# Side-chain replacements in a nanobody against a cysteine-rich spirochete protein

The starting design is a 119-residue nanobody that sits against helices and loops of a cysteine-rich protein from Spirochaetia. The target sequence may represent just one domain of that protein.

Target: MKFITKTMGILGAIFLSATLLTHCGSEESASCFQQEALGSCKYLCEKGNMEACHKEAELGQSGCFEKEDPAACSMICETKNLSGPHPEAAPYCEKHQELCKLEKNKDRFDCEMFSS

Starting nanobody: QVQLVESGGGLVQAGGSLRLSCAASGSIGFIARTGWYRQAPGKQRELVATILENGMTYYADSVKGRFTISRDNAKNTVYLQMNSLKPEDTAVYYCRHILRTPRSRVTHWGQGTQVTVSS

Co-folded model of the target and the binder:
């Protein structure tokens, strides 16, 4: 029992180390999953990280529709997926334009294209 | 480091055309959007046209139907085709790239190019 446990622990450590080496980018991962930065999740999704793709969709939905943050709407609307799933853009584009019509948002940089 | 160089400005008669170019060089990341802005003497700088990462375009009402923004990804260059120019279009024209990084968006401005439209 103790021999087998120690041997499996060593193999587990080697496997974890190899996994960590092939997935370098812990700063972006912490930014996406711990700090919940939408842009970091987008970046990782474009690199093929499917968990980040799901987190991006979650943060985009809550940021755009629940928090009504024009920057979250703009990010999903304006970008494409290079290698992973991406939310349907049209509802985000519509919400972005709606939010930018609000007086509190009209001077935001992410709304400047809607100023006439 | 990204460096933007505008070109194509100059003096033109009213009703004429110019094509502005914004060439990017250096460490070019993802370009989230490119905008052309202009500033006439004594006025605030205004957005004229923008092209988004997904290819959507927006224009100021004053230039709709006359100006066209386009992008050539192979040359890392964005163009502003300006037709039916009016004296009111006289300004310094600036391009602006907004690059997206994992944690932020980074703005780069060009040096500006003068467009003068004589009556």
């Amino acid at each position: 029992m103790k021999f087998i446990t120690k041997t499996m622990g060593i193999l587990g450590a080697i496997f974890l180390s190899a996994t960590l080496l092939t997935h370098c980018g812990s700063e972006e991962s912490a930014s996406c999953f711990q700090q919940e930065a939408l842009g970091s999740c987008k970046y990782l999704c474009e690199k093929g990280n499917m968990e980040a793709c799901h987190k991006e969709a979650e943060l985009g939905q809550s940021g755009c529709f629940e928090k009504e943050d024009p920057a979250a709407c703009s990010m999903i609307c304006e970008t494409k997926n290079l290698s992973g799933p991406h939310p349907e853009a049209a509802p985000y584009c519509e919400k972005h334009q709606e939010l930018c019509k609000l007086e509190k948002n009209k001077d935001r940089f992410d709304c400047e294209m809607f100023s006439s | 480091q990204v460096q933007l160089v505008e070109s194509g400005g100059g003096l033109v008669q009213a009703g004429g055309s110019l094509r502005l170019s914004c060439a990017a060089s250096g460490s070019i990341g993802f370009i989230a959007r490119t905008g052309w802005y202009r500033q006439a003497p004594g006025k605030q700088r205004e957005l004229v046209a923008t092209i988004l990462e997904n290819g959507m375009t927006y224009y100021a009402d004053s230039v709709k139907g006359r100006f066209t923004i386009s992008r050539d990804n192979a040359k890392n260059t964005v163009y502003l085709q300006m037709n039916s120019l009016k004296p009111e279009d006289t300004a310094v024209y600036y391009c602006r790239h907004i690059l997206r990084t994992p944690r932020s968006r980074v703005t780069h401005w060009g040096q500006g190019t003068q467009v003068t439209v004589s009556s």

Residues are numbered sequentially along each chain, without an antibody numbering scheme. All structures and outcomes here come from computation, and no affinity has been measured.

The nanobody uses all three binding loops and part of its framework. In CDR1, R33 forms a salt bridge with target E78. CDR2 lies along target C77, E78 and T79 and reaches M113 and F114. Framework residues Y37 and L47 meet target E112, while CDR3 touches target F109 and E112 as well as helical residues from E28 to E46. Every replacement below is made in the nanobody.

1. What happens when N54G and Y58G are made together in CDR2? The design ranks far worse. N54 hydrogen-bonds to the backbone of target C77 and E78, and Y58 rests against target M113 and F114. The variant cannot be placed reliably on the target. Glycine removes both side chains and adds flexibility, so lost contacts and a looser loop are both plausible causes.

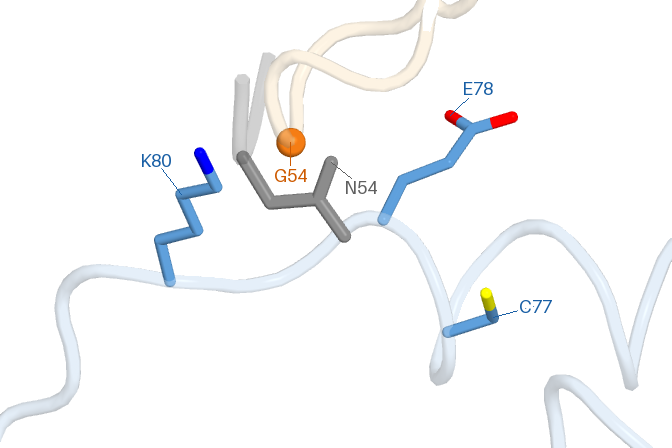
N54G is shown with target C77, E78 and K80, with the old side chain gray, the new one orange and target residues blue, as in all the close-ups. Each close-up shows one of several predicted models, with close polar atoms joined by dashes; a bond that most other predictions lack is treated as absent in the text.

2. How does the starting design respond to R96Y and R103K in CDR3? Predicted binding is far weaker. R96 lies against target F109 and forms a salt bridge with E112, while R103 touches target S31. The variant's position is uncertain. Lysine keeps the charge at 103 and tyrosine removes it at 96, which makes R96Y the likelier cause, though the pair cannot establish that.

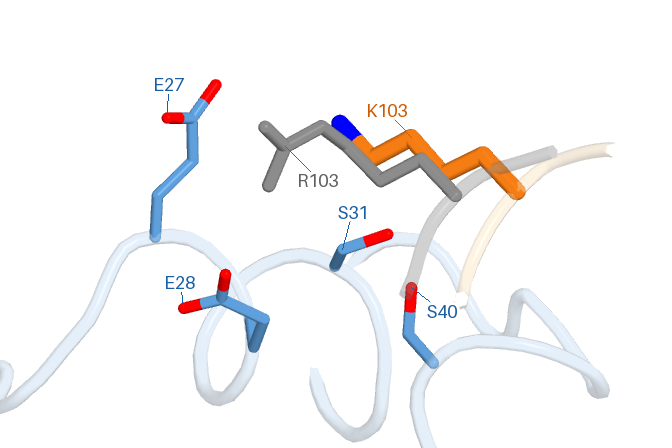
R103K is shown with target E27, E28, S31 and S40.

3. What does R96T do alone? It is predicted to be very harmful, and no dependable binding geometry emerges. Threonine is short and neutral, so it probably cannot replace either arginine's reach toward target F109 or its charge pairing with E112. This time the loss belongs to position 96 alone.

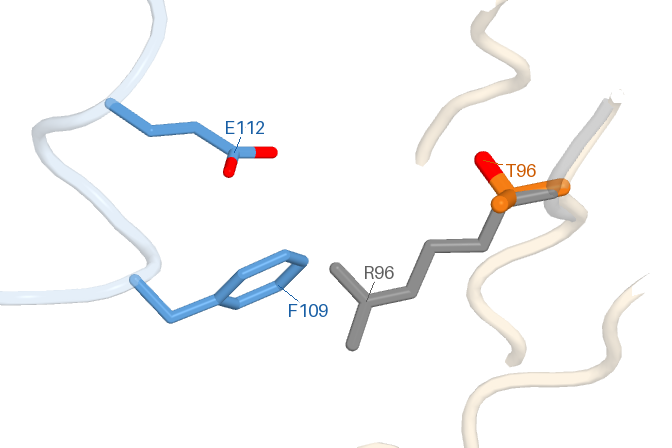
R96T is laid onto the earlier design's pose, with target F109 and E112.

4. How do R33G in CDR1 and Y58F in CDR2 fare together? They rank far worse, with no convincing placement on the target. Glycine cannot make R33's salt bridge to target E78, whereas phenylalanine retains the ring that meets target M113 and F114. R33G is the more drastic replacement, but their effects are not separated.

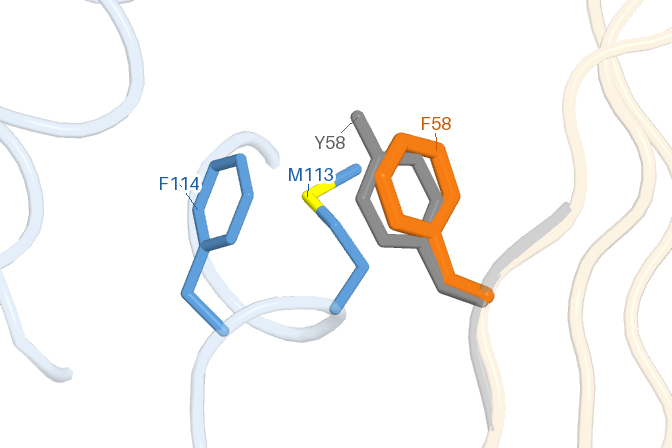
Y58F is laid onto the earlier design's pose, with target M113 and F114.

5. What is the effect of E53H in CDR2? Predicted binding becomes far weaker. E53 touches target T79 and sits near target E46, another negative charge. Histidine might be expected to ease that repulsion, yet the complex is no longer modelled with confidence. The contacts do not explain this result.

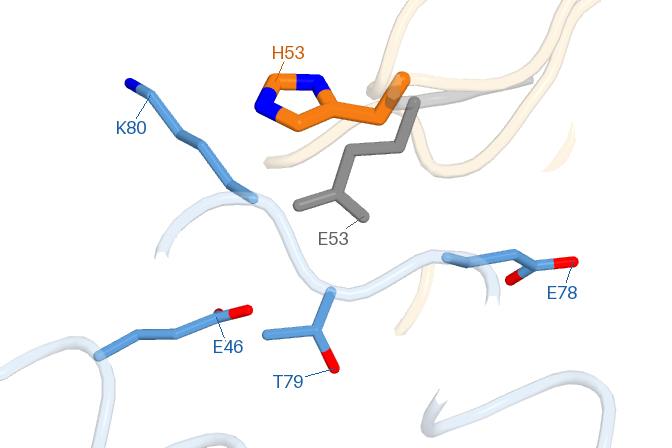
E53H is shown with target E46, E78, T79 and K80.

6. Where does Y58N rank on its own? It ranks worse than the starting design, and its pose is unreliable. The tyrosine ring offers a broad surface to target M113 and F114. A small, polar asparagine is probably a poor partner for those hydrophobic side chains.

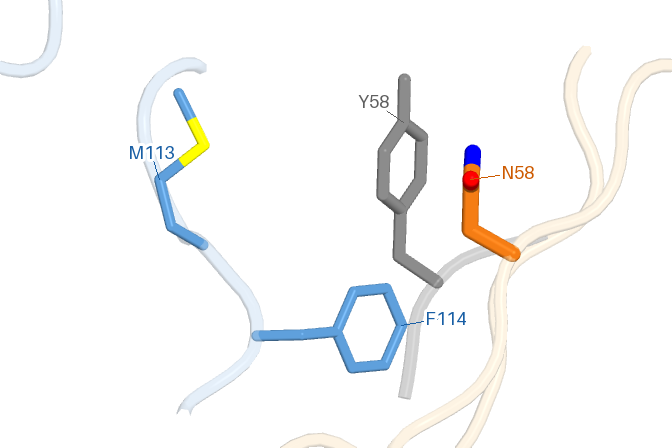
Y58N is shown with target M113 and F114.

7. What follows from R33K? The replacement is predicted to be very harmful. Lysine retains the charge that R33 presents to target E78, but the nanobody finds no well-defined position. Charge alone appears insufficient: arginine's longer reach and flat, hydrogen-bonding guanidinium group may matter too.

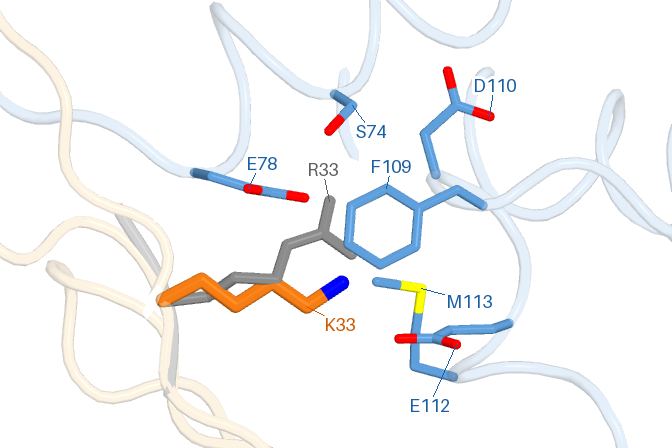
R33K is laid onto the earlier design's pose, with target S74, E78, F109, D110, E112 and M113.

8. What do P102F and R105Y do in CDR3? The pair ranks better and is carried forward. Like the proline, F102 touches target E28 and Y43 and hydrogen-bonds through its backbone to S40. It loses the bond to the S40 backbone but now reaches E27 and S31. R105 only grazes target S74 and D110, whereas Y105 settles against F3 and M75. Elsewhere, nanobody F30 gains contact with target K47, and nanobody M56 with target C93. The rings probably cover more target surface, though neither can take sole credit.

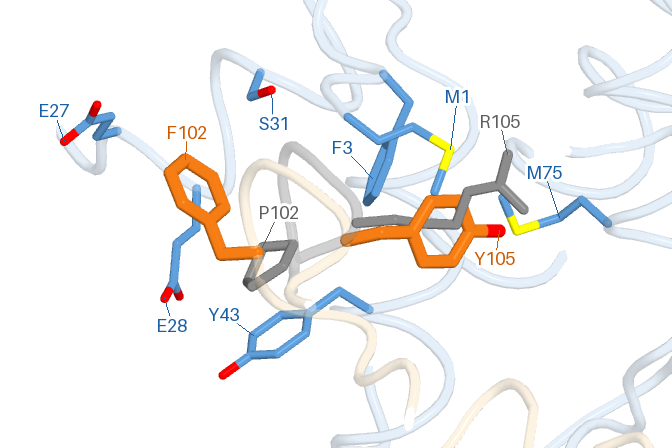
P102F and R105Y are shown with target M1, F3, E27, E28, S31, Y43 and M75.

9. With F102 and Y105 in place, how does R100V in CDR3 compare? It ranks worse than the best design so far. R100 lies along target K42 and forms a salt bridge with E46. Valine touches K42 and Y43 but cannot pair with the acid. Nanobody E53 gains a salt bridge to target K42, which apparently does not make up the loss.

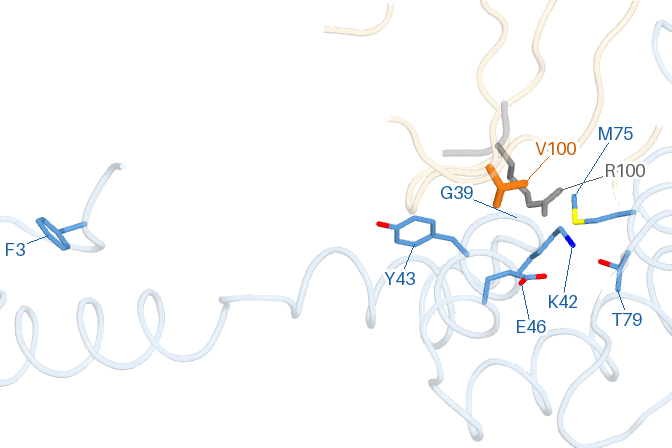
R100V is shown with target F3, G39, K42, Y43, E46, M75 and T79.

10. What about R100S? Predicted binding is far weaker than for the best design so far. Serine loses both the salt bridge to target E46 and the contact with K42, and merely brushes Y43. Nanobody E53 again pairs with target K42. The larger drop than with valine suggests that side-chain bulk matters here along with charge.

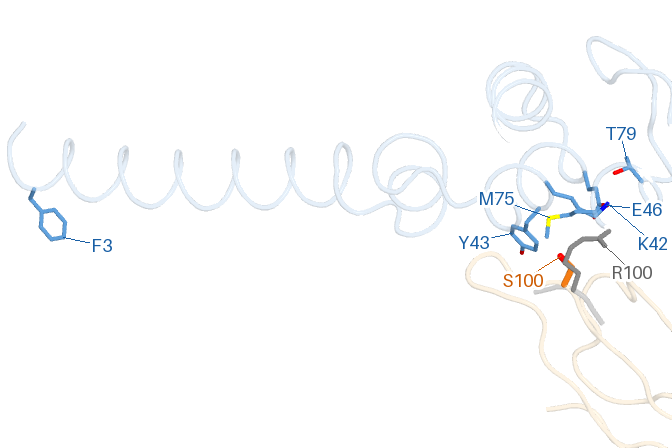
R100S is shown with target F3, K42, Y43, E46, M75 and T79.

11. How does F102R change the ranking? The design ranks worse. Arginine makes a salt bridge with target E28 but gives up the phenylalanine's contacts with E27, S31, S40 and Y43. Nanobody Y105 gains target F109, while nanobody F30, R96 and R103 lose their links to target K47, F109 and E27, respectively. Despite the nearby acids, a broad ring seems to suit this site better than a positive charge.

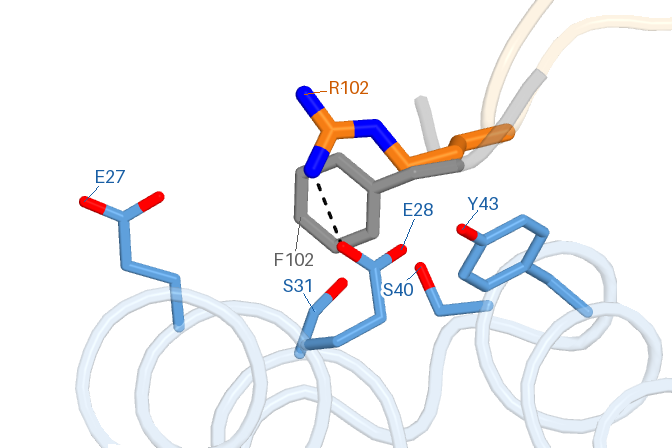
F102R is shown with target E27, E28, S31, S40 and Y43.

12. What comes of combining Y58H in CDR2 with I98L in CDR3? The combination is predicted to be harmful. L98 touches target F109 just as isoleucine does. H58 keeps target M113 but loses F114, and nanobody M56 loses target C93. The smaller, more polar ring is the likelier cause, although I98L is not tested separately.

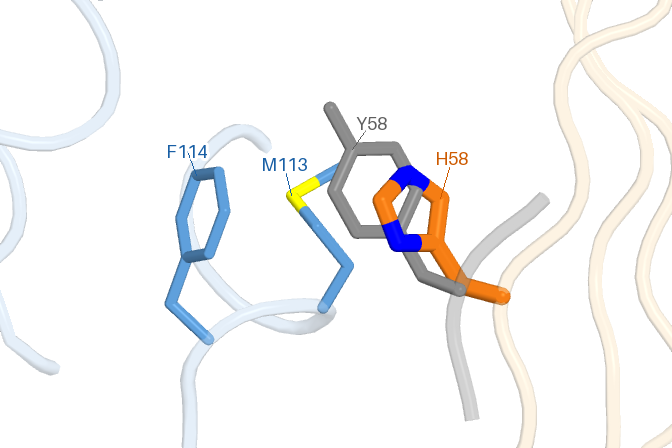
Y58H is shown with target M113 and F114.

13. How does the best design so far take R33F? It ranks far worse, and its placement becomes uncertain. R33 touches target F109 here as well as pairing with E78. Phenylalanine could in principle meet F109 but cannot form the salt bridge. Together with R33K, this suggests a need for both arginine's charge and its shape.

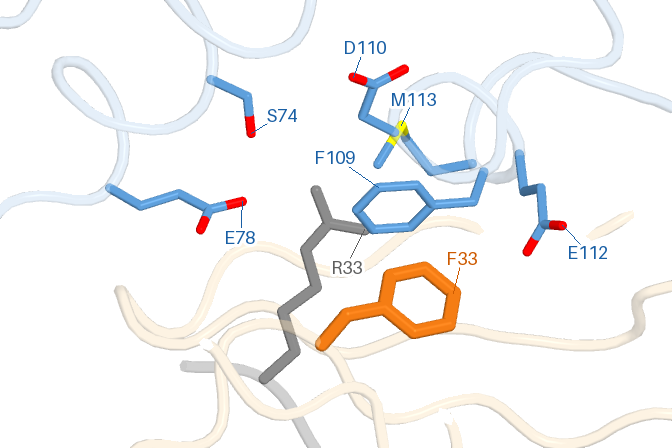
R33F is shown with target S74, E78, F109, D110, E112 and M113.

14. What is the result of T101I with S104Q in CDR3? Predicted binding is far weaker, with no trustworthy pose. T101 makes only glancing contact with target Y43, as does S104 with target K2, so lost contacts explain little. The replacements may disturb the loop's shape.

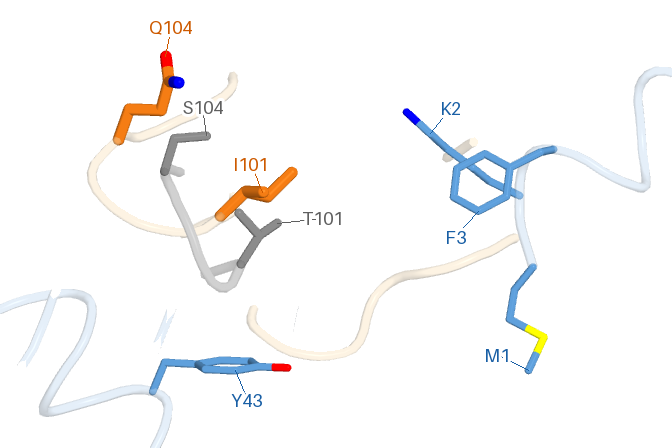
S104Q and T101I are shown with target M1, K2, F3 and Y43.

15. How do F30H in CDR1 and R100Q in CDR3 compare with the best design so far? They rank worse. F30 spans target Y43, E46 and K47, while histidine keeps only E46. Q100 hydrogen-bonds to the backbone of target G39 but loses the E46 salt bridge and the K42 contact. Nanobody E53 again pairs with target K42, and nanobody M56 loses target C93. Either replacement could contribute to the drop.

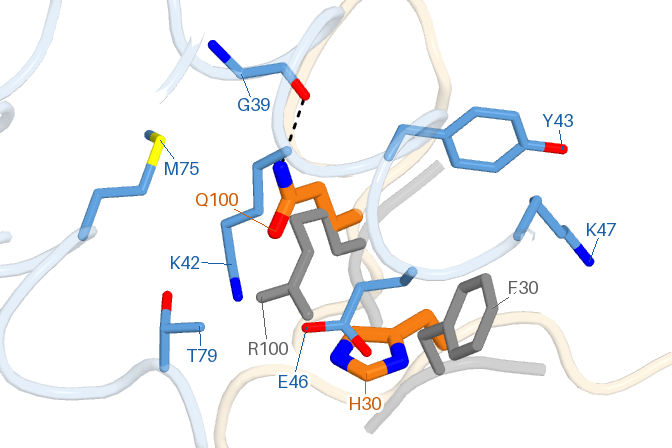
R100Q and F30H are shown with target G39, K42, Y43, E46, K47, M75 and T79.

16. What happens with T101V and S104H? This pair is predicted to be very harmful and leaves the pose unresolved. The light contacts with target Y43 and K2 again offer no explanation. As in trial 14, both hydroxyl groups go and position 104 grows, so lost hydrogen bonding within the loop or crowding could be responsible.

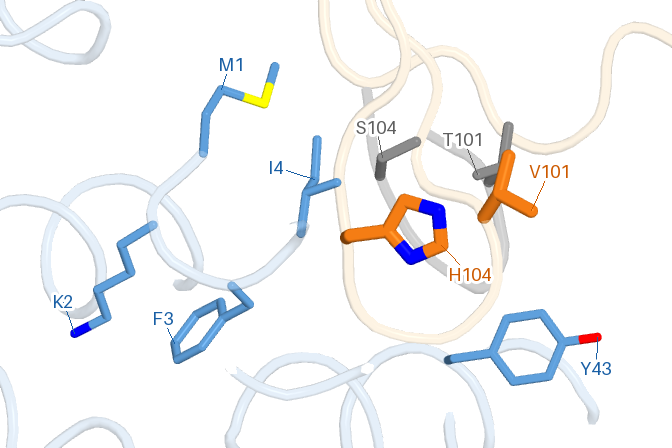
S104H and T101V are shown with target M1, K2, F3, I4 and Y43.

17. What does L52A do in CDR2? Predicted binding is stronger, and the replacement is carried forward. Alanine still touches target E78, and nanobody Y58 gains a hydrogen bond to that glutamate. Trimming a bulky hydrophobic side chain may give the acid room to meet a polar partner.

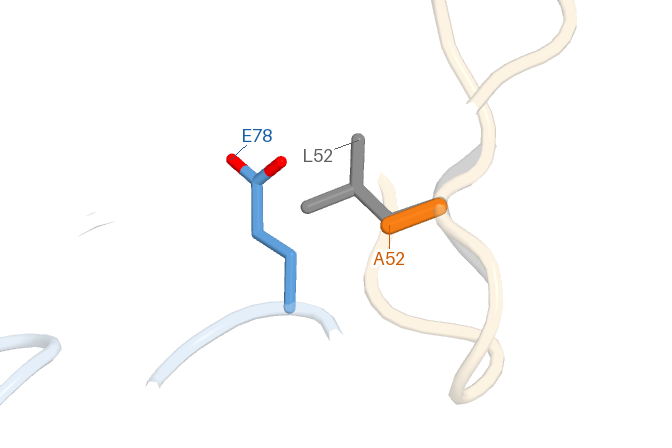
L52A is shown with target E78.

18. With A52 in place, how do R33Y and F102G fare? They rank far worse, and the nanobody cannot be positioned with confidence. Tyrosine cannot reproduce R33's salt bridge to target E78, and glycine removes the ring lying against target E27, E28 and Y43. Earlier single replacements show that both positions are sensitive, so both may contribute.

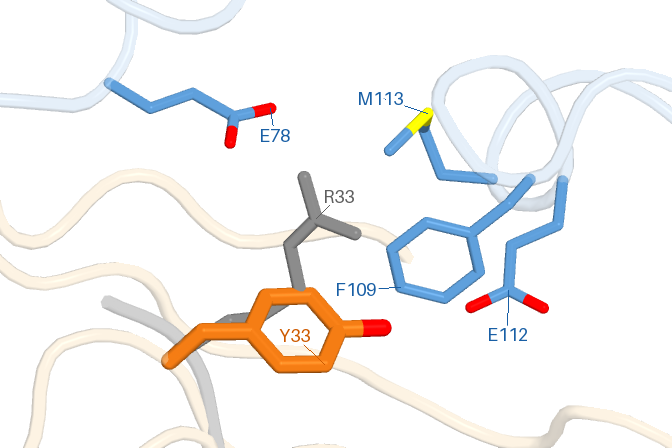
R33Y is laid onto the earlier design's pose, with target E78, F109, E112 and M113.

19. What is the effect of N54A with Y58F? The design ranks worse than the best design so far. A54 keeps the backbone hydrogen bond to target E78 but loses the bond to C77 and the contact with K80. F58 still meets target M113 and F114 but has no hydroxyl for E78. Nanobody E53 gains a hydrogen bond to the target K80 backbone, while nanobody R100, S104 and Y105 lose interactions with target F3, K2 and M1, respectively. The missing polar groups plausibly matter, though their shares are unknown.

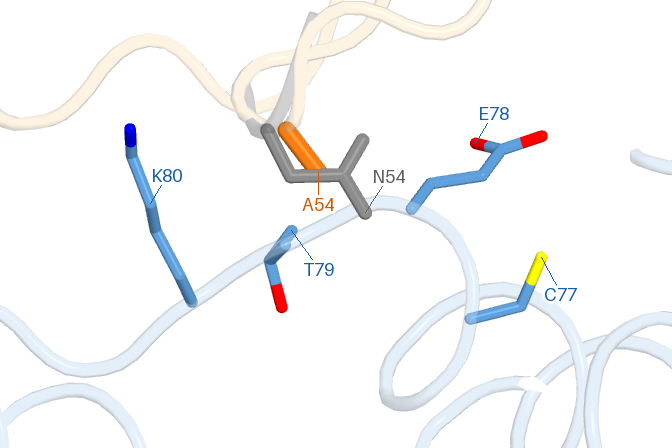
N54A is shown with target C77, E78, T79 and K80.

The best design overall comes from trial 17 and carries L52A, P102F and R105Y. It ranks far better than the start, and its predicted interface is moderately confident.

Final nanobody: QVQLVESGGGLVQAGGSLRLSCAASGSIGFIARTGWYRQAPGKQRELVATIAENGMTYYADSVKGRFTISRDNAKNTVYLQMNSLKPEDTAVYYCRHILRTFRSYVTHWGQGTQVTVSS

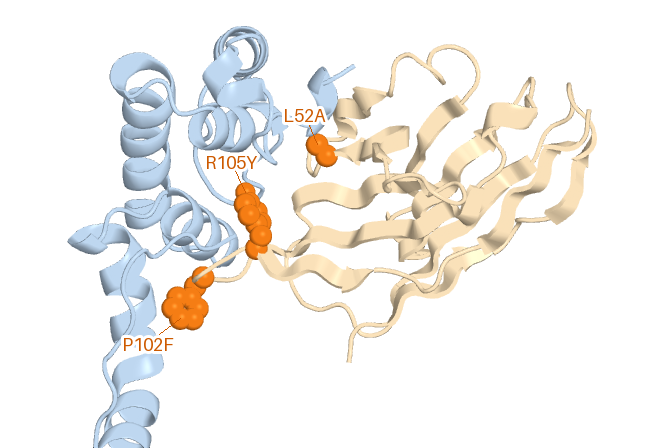
The whole final complex is shown with the target pale blue, the nanobody pale orange and the side chains that differ from the start as orange spheres.

Against this target, the predictions favor arginines at nanobody positions 33, 96 and 100, paired with target E78, E112 and E46, respectively. Even lysine ranks far worse at 33. Around target E78 they favor a small residue at 52 and tyrosine at 58, whose hydroxyl meets the acid while its ring covers M113 and F114. They also support keeping N54, which bonds to the target backbone, and F30, which lies against target Y43, though neither is tested alone.

In CDR3, the predictions favor the aromatic pair F102 and Y105, the first against target E27, E28 and Y43 and the second against M1 and F3. They argue against shortening or neutralizing the three arginines, shrinking the ring at 58, or trading the ring at 102 for a salt bridge. They also favor leaving E53 and the T101 and S104 pair in place, even though their contacts give little sign of their importance.